Reshaping a minibinder against a STAS domain

The surface this binder covers is mostly helical, with leucine, isoleucine and valine side chains lying among charged and polar groups in the helices and neighbouring loops. It belongs to a STAS domain-containing protein from an Acidobacteriota bacterium.

Target sequence: MGQQPPVLVKNFPDCRNQGACRAFLREMEAFLFQSYRPQIIFDLSHVDHMNAAGIDLLLKCIVQIANRDGYLKLASPSAQAALVLELTQLTGVVEIFDAVEGAMESFGVYHLAESHRPEPLPQNP

The starting design is an 86-residue minibinder that meets the target mainly with its third and fourth helices.

Starting sequence: SDKELVSLMLEVKKRGKPTKKEFQRLRELASRTKNRKDKIKVVVLIYKLAKKAARGEGEDEDEDEDEDEDEDLLAILAYFYAYTNA

The predicted pose of the binder on its target:
């Protein structure tokens, strides 16, 4: 019980590409089927224009993640996407960060990056 | 507040779209909801109401012919914007 759950970072698609949008949903549904209390970050940096299909995808993911008792955080929204999220009150149900790094830190992910180096042995008084 | 939400949803469904005051009240109820899963449900319902109202009546047969997601979003956002800034 001392293990921290992993944090999954996914690039949220530009849903003007319907194939990318459907593929993303299928991938998320498959992941969530096997997940317990998932911790997920959607990186919005590649979404220049949030459309209605994008909001529909986001709402589906929010609901499905919540049904698994997980948490979704959003990172790097464009100004247009941020306005859409605020107007639709999605800012009240997910946390939004300027960058993925901040969202990862909010889940407590920063110790794992240092575990790959051997510690120097104490050799001096 | 559950009774108020249900009553408000029934009034809106009967008329086909919310009034300005009804939409604002639904948004207030969403912001006051403390249970995370319940809040998500209310926010989702408000979005779907705005989407339905922005499309107008009589689109249940022709949903497949509306392929311009940017125009749908603009209409939905105009609905939210008009009732936020009034």
């Amino acid at each position: 019980m001392g293990q921290q759950p992993p944090v999954l970072v996914k690039n949220f698609p530009d849903c003007r590409n319907q194939g990318a949008c459907r593929a993303f949903l299928r991938e998320m549904e498959a992941f969530l089927f096997q997940s317990y209390r998932p911790q997920i970050i959607f990186d919005l940096s590649h979404v220049d224009h949030m459309n209605a299909a994008g909001i529909d995808l986001l709402l589906k993911c929010i609901v499905q993640i919540a049904n698994r008792d997980g948490y979704l955080k959003l990172a790097s929204p464009s100004a247009q996407a941020a306005l859409v999220l605020e107007l639709t009150q999605l800012t009240g149900v997910v946390e939004i960060f300027d960058a993925v790094e901040g969202a990862m830190e909010s889940f407590g992910v920063y110790h794992l990056a240092e575990s790959h180096r051997p510690e120097p042995l104490p050799q001096n008084p | 507040s559950d009774k108020e939400l249900v009553s408000l949803m029934l009034e809106v469904k009967k008329r086909g779209k919310p009034t300005k005051k009804e939409f604002q009240r639904l948004r207030e109820l969403a912001s006051r909801t403390k249970n995370r899963k319940d809040k998500i449900k209310v926010v989702v319902l408000i979005y779907k109401l705005a989407k339905k109202a922005a499309r107008g009546e009589g689109e249940d047969e022709d949903e497949d012919e509306d392929e311009d997601e940017d125009e749908d979003l603009l209409a939905i956002l105009a609905y939210f914007y008009a009732y936020t800034n009034a």

All structures and outcomes here come from computation, not from experiment. Each mutant is built from and compared with the current lead, the best design so far. Changes are always in the binder, and target residues are identified as such.

Problem: What do Y47I and L77V do together? Y47, in helix 3, rests against target I55, L59 and T88, while L77, in helix 4, meets target V84 and L87.

Solution: Predicted binding is reduced, so the starting design stays. I47 gains target L90 but loses I55, and V77 only grazes target L87. The smaller side chains probably cover this nonpolar surface less well.

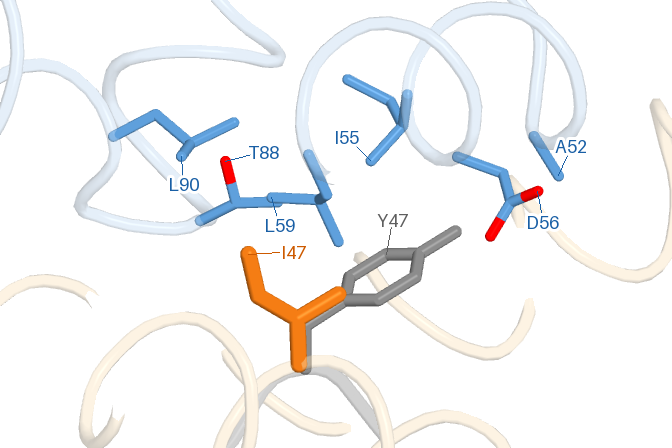
Y47I near target I55, L59, T88 and L90, with the old side chain gray, the new one orange and target residues blue. In every panel, a dashed line is a polar contact in that particular model; the discussion ignores those that don't recur across predictions.

Problem: How do R27K, I40M and V44I fare? R27, in helix 2, hydrogen bonds to target Q89 and the L87 backbone. In helix 3, I40 contacts target I62 and V93, and V44 brushes target L59 and V63.

Solution: The predicted loss is large, and the changes are dropped. The mutant cannot be placed reliably on the target, leaving no contacts to explain why.

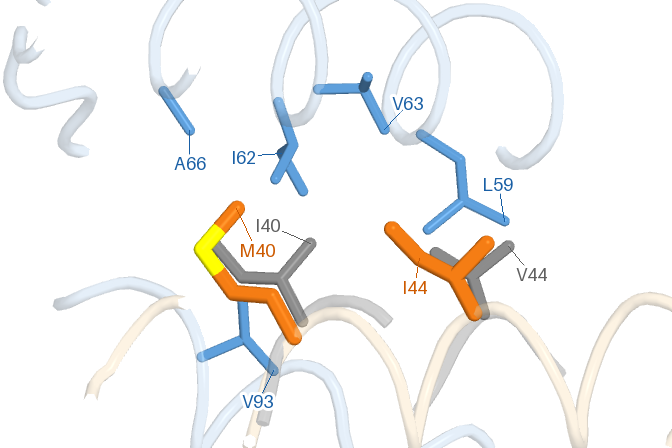
I40M and V44I near target L59, I62, V63 and V93.

Problem: What about R27L, D72E and F80M? R27 has its hydrogen bonds around target Q89. In helix 4, D72 skims target A52 and F80 lies against target L87 and T88.

Solution: Predicted binding improves, making this the current lead. The longer E72 reaches target A52 more fully, and binder Y47 gains a hydrogen bond to target D56. L27 only brushes target Q89, and M80 keeps just T88. No single change can take the credit, but the arginine's hydrogen bonds appear dispensable.

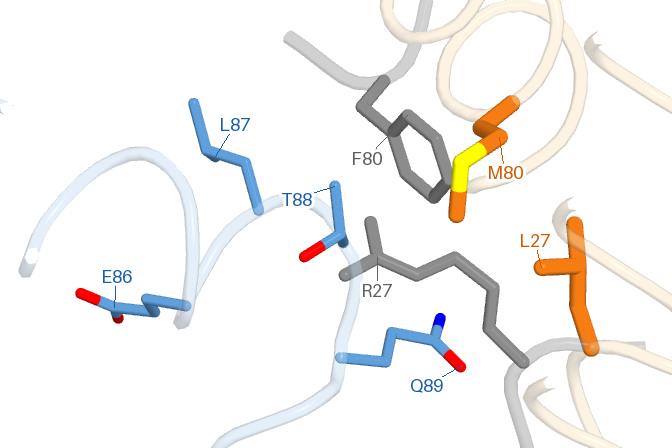
R27L and F80M near target L87, T88 and Q89.

Problem: What happens with I40W and L77Y? I40 sits against target I62 and V93, and L77 against target L87.

Solution: Predicted binding is much weaker, and the lead is kept. No dependable complex emerges. Either ring might be too bulky for a site that held an aliphatic side chain.

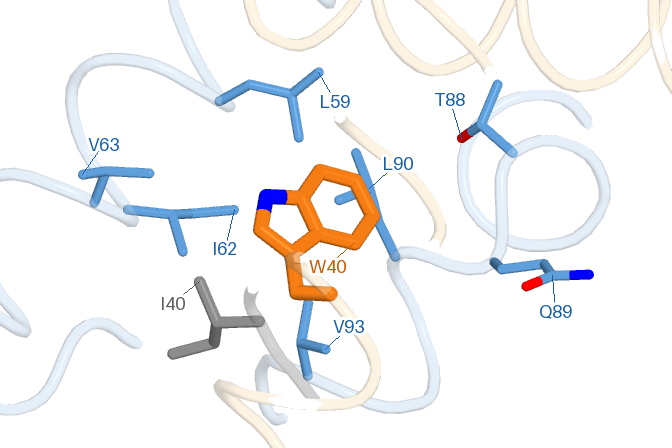
I40W laid onto the earlier design's pose, near target I62, V63 and V93.

Problem: How does the design respond to R36Y, K39M and D70Y? In helix 3, R36 lies along target Y71 and hydrogen bonds to the G70 backbone, and K39 contacts target G92 and V93. D70, in helix 4, hydrogen bonds to target H49.

Solution: The modelled interface deteriorates sharply, so none is retained. The binder's position becomes uncertain. Removing charged groups from the polar rim may be costly, though the changes cannot be separated.

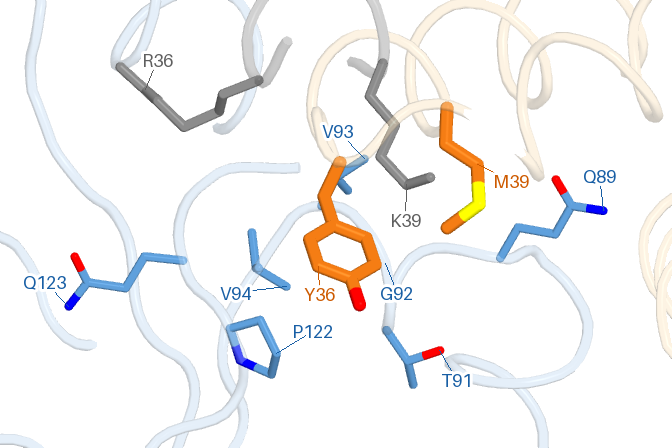
R36Y and K39M laid onto the earlier design's pose, near target Q89, G92 and V93.

Problem: What comes of T33V and I40F? T33 is a loop residue with no lasting target contact, and I40 touches target I62 and V93.

Solution: A large predicted loss leaves the lead in place. V33 stays clear of the target, and F40 adds target V63. Elsewhere, binder R36, Y47 and D70 lose their links to target Y71, T88 and H49, respectively. The ring may gain its local contact by pushing the rest of the binder out of position.

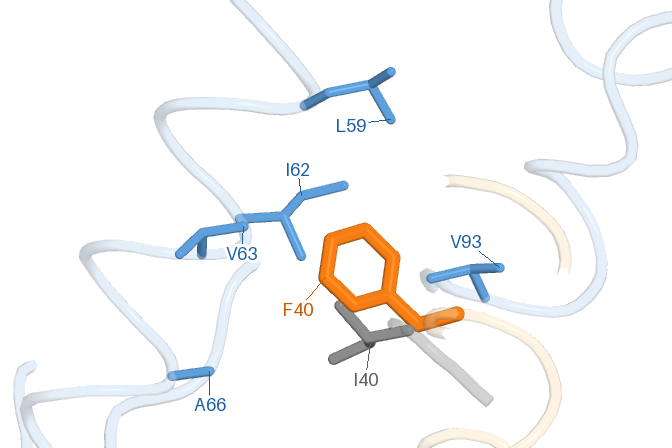
I40F near target I62, V63 and V93.

Problem: And K39M, I40Y and M80L? K39 meets target G92 and V93, I40 meets target I62 and V93, and M80 meets target T88.

Solution: Predicted binding falls steeply, and the mutant is set aside with no trustworthy placement. Methionine, tryptophan, phenylalanine and tyrosine at position 40 have all accompanied large losses. That suggests a snug site for isoleucine, although each came with other changes.

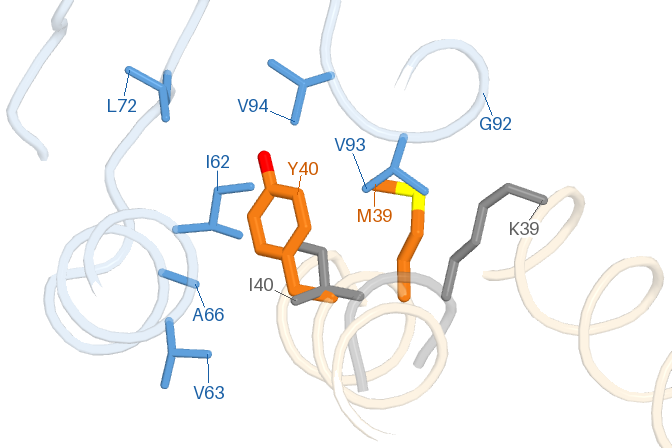
I40Y and K39M near target I62, G92 and V93.

Problem: What is the effect of K37R, K51R and D70I? The helix 3 lysines K37 and K51 form salt bridges with target D69 and D56, respectively, and binder D70 hydrogen bonds to target H49.

Solution: Predicted binding is greatly reduced, and the lead stands. Both arginines keep the salt bridges, but I70 cannot hydrogen bond and only grazes target H49 and N51. Binder Y47 also switches its hydrogen bond from target D56 to the A52 backbone. D70I is a plausible cause, but is not isolated.

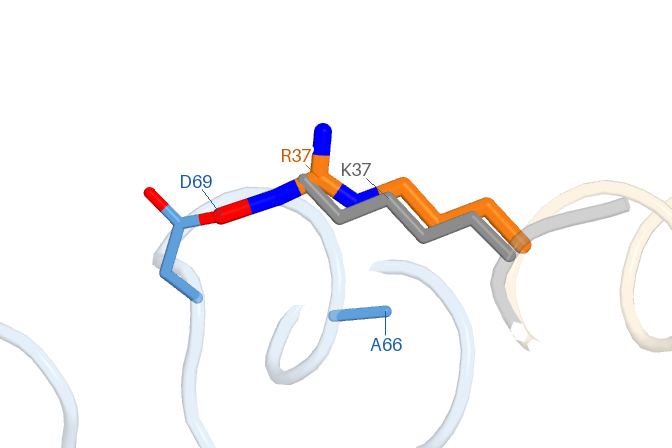
K37R near target A66 and D69.

Problem: What do D38Y and L73F bring? D38, in helix 3, has no persistent target contact. L73, in helix 4, sits among target N51, A52 and V84.

Solution: There is a predicted gain, and both changes join the lead. Y38 makes no lasting contact either, whereas F73 keeps the leucine's partners and reaches target I55. Binder I46 also meets target Q89. Fuller nonpolar packing may outweigh the hydrogen bonds lost from binder Y47 and E69.

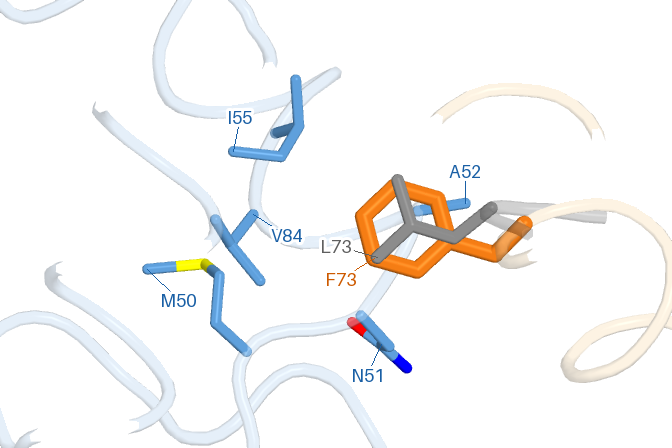
L73F near target N51, A52, I55 and V84.

Problem: How do K39L, V43K and L77M perform? K39 now only skims target G92 and V93, V43 in helix 3 contacts target Q89 and V93, and L77 contacts target L87.

Solution: The modelled interface is far poorer, and all three are discarded. With no reliable arrangement to inspect, one guess is that K43 forces a charge into a site suited to a small nonpolar group.

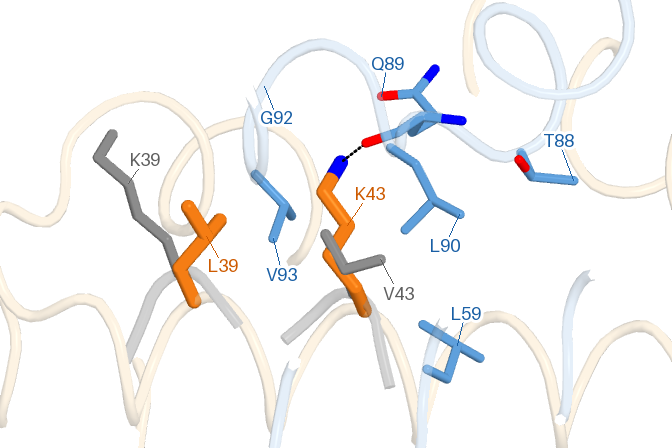
V43K and K39L near target Q89, G92 and V93.

Problem: What follows from L27F, Y47F and F73W? L27 touches target Q89, Y47 covers target I55, L59 and T88, and F73 lies among target N51, A52, I55 and V84.

Solution: Predicted binding is much weaker, so the lead is unaltered. The model finds no convincing fit. Tryptophan may overfill the space at 73, but the other changes could also contribute.

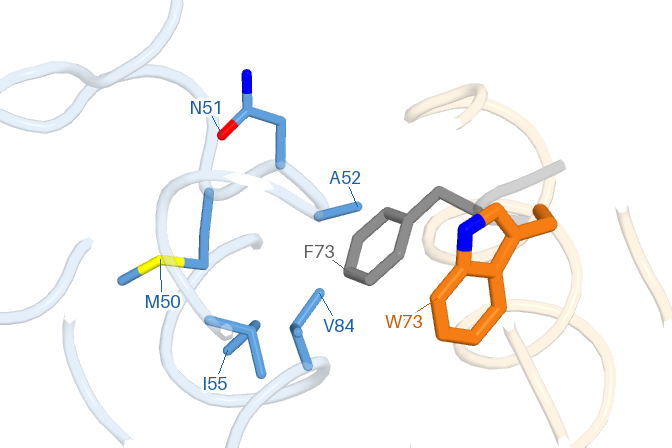
F73W near target N51, A52, I55 and V84.

Problem: What does F73L do alone? It restores the original leucine where phenylalanine touches target N51, A52, I55 and V84.

Solution: Predicted binding is reduced, and F73 stays. The contact with target I55 disappears, and new hydrogen bonds from binder Y47 do not compensate. This isolates a benefit of the phenylalanine, probably its longer nonpolar reach.

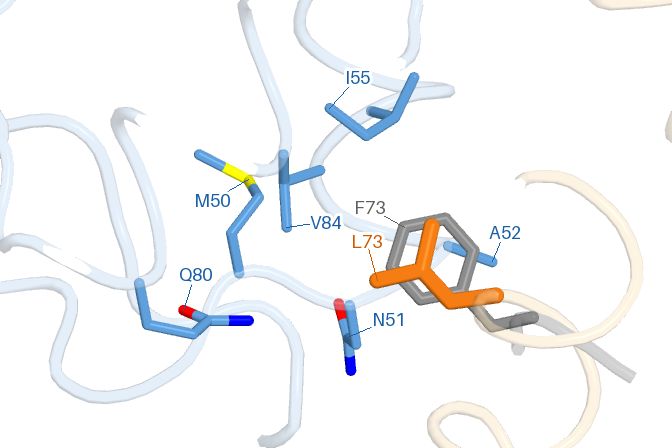
F73L near target N51, A52, I55 and V84.

Problem: And R36N by itself? R36 lies along target Y71 and hydrogen bonds to the target's G70 backbone.

Solution: The result is a predicted loss, so arginine remains. N36 gives up both interactions and merely brushes target V93. Asparagine is polar but seems too short to span the gap.

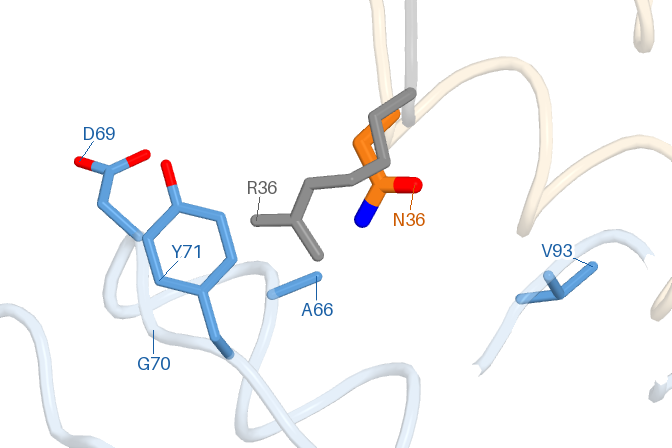
R36N near target G70, Y71 and V93.

Problem: What happens with R36S, K37R and F73Y? R36 engages target G70 and Y71, K37 pairs with target D69, and F73 contacts target N51, A52, I55 and V84.

Solution: The modelled interface deteriorates badly, and the lead holds. No credible pose is found. Serine is shorter even than asparagine, and tyrosine may bring a hydroxyl into nonpolar surroundings, so either could matter.

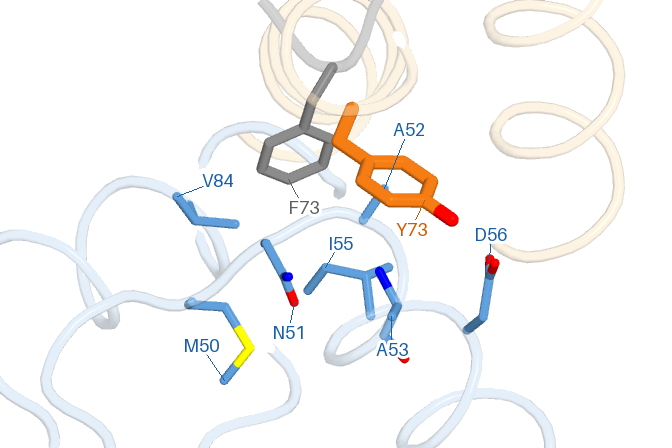
F73Y laid onto the earlier design's pose, near target N51, A52, I55 and V84.

Problem: How does Y47L fare alone? The tyrosine spans target I55, L59 and T88.

Solution: Predicted binding drops sharply, and Y47 is retained. This one change is enough to leave the binder without a dependable placement. Together with the earlier isoleucine mutant, it suggests that this patch needs a broad ring as well as hydrophobicity.

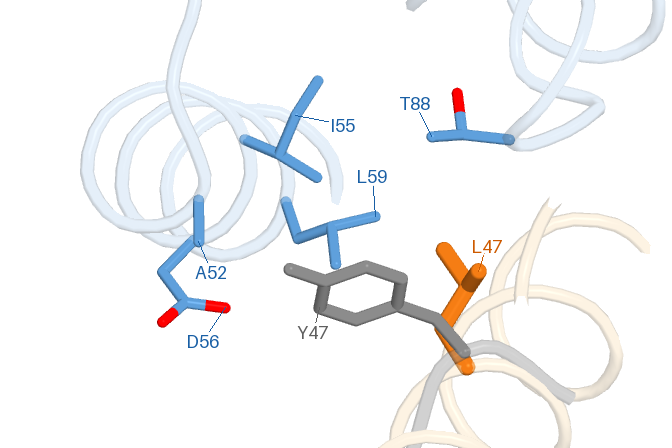
Y47L near target I55, L59 and T88.

Problem: What does I46L do? I46, in helix 3, rests against target Q89.

Solution: Predicted binding is stronger, and this becomes the current lead. L46 has no lasting target contact, but binder T84, in helix 4, now hydrogen bonds to target Q89. The gain may be indirect, with leucine freeing the glutamine for that bond or sitting more comfortably in the helix.

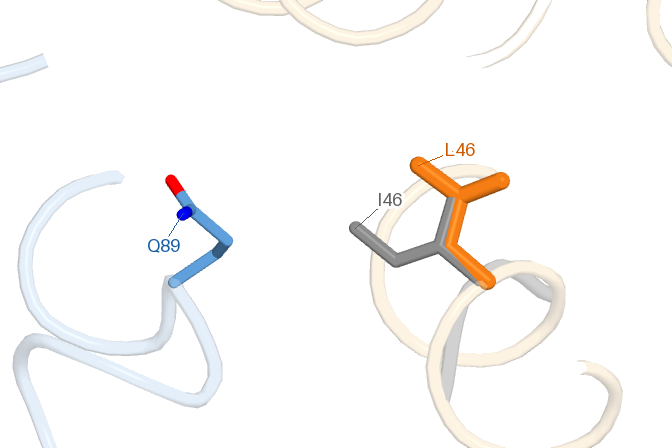
I46L near target Q89.

Problem: What about V43Q with Y47F? V43 touches target Q89 and V93, and Y47 touches target I55, L59 and T88.

Solution: Predicted binding is weaker, and neither is adopted. Both replacements keep their partners, and F47 adds target A52. However, binder I40 loses target V93, and binder T84 loses its hydrogen bond to target Q89. The longer, polar Q43 may disturb that corner, though the missing tyrosine hydroxyl could also count.

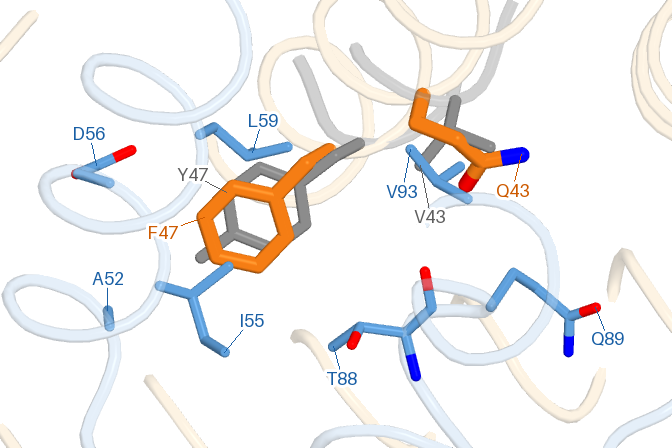
Y47F and V43Q near target I55, L59, T88, Q89 and V93.

Problem: What is the effect of K39S and K51R? K39 lightly touches target G92 and V93, and K51 forms a salt bridge with target D56.

Solution: Predicted binding is essentially unchanged, so the lead is not replaced. S39 still brushes target V93, and R51 preserves the salt bridge. Position 39 seems to contribute little here, and either positive side chain appears to serve at 51.

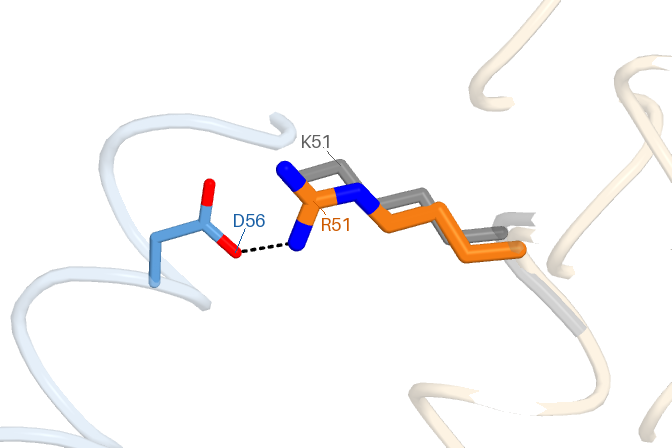
K51R near target D56.

Problem: How do L27Y and F73L work together? L27 contacts target Q89, and F73 contacts target N51, A52, I55 and V84.

Solution: The predicted loss is large, and both are rejected. L73 loses target A52 and I55. Y27 still meets target Q89, but binder T84's hydrogen bond to it vanishes, and a regained bond from binder D70 to target H49 is not enough. The tyrosine may add to the known cost of F73L by crowding the glutamine.

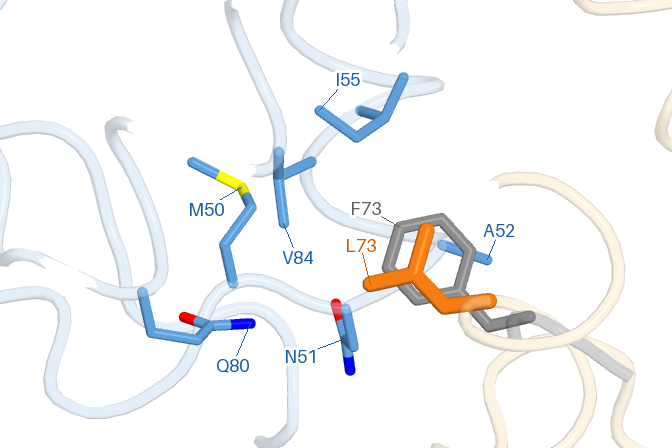
F73L near target N51, A52, I55 and V84.

The best design overall carries R27L, D38Y, I46L, D72E, L73F and F80M. Its predicted binding is far stronger than that of the starting design, and its interface is modelled with confidence.

Final sequence: SDKELVSLMLEVKKRGKPTKKEFQRLLELASRTKNRKYKIKVVVLLYKLAKKAARGEGEDEDEDEDEDEDEEFLAILAYMYAYTNA

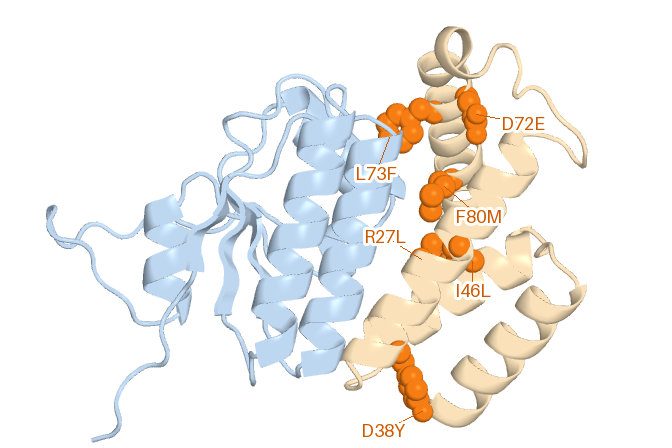
The final complex, with the target pale blue, the binder pale orange and side chains that differ from the start as orange spheres.

The predictions favor a closely fitted nonpolar centre. Binder position 47 wants an aromatic ring, with tyrosine the best seen, across target I55, L59 and T88. Position 73 wants phenylalanine, reaching target I55 and V84. Compact I40 and V43 suit the patch around target V93, while binder L77, M80 and Y81 cover target V84, L87 and T88.

At the rim, the predictions favor a long arginine at binder position 36 for target G70 and Y71, and positive charges at 37 and 51 for target D69 and D56. Leucine at 46 is preferred, apparently letting binder T84 hydrogen bond to target Q89.

The clearest changes to avoid are leucine at 47 or 73 and a short side chain at 36. Rings at 27 or 40, long polar residues at 43, larger rings at 73 and loss of the aspartate at 70 also look unfavorable in the models, although those appear only alongside other changes.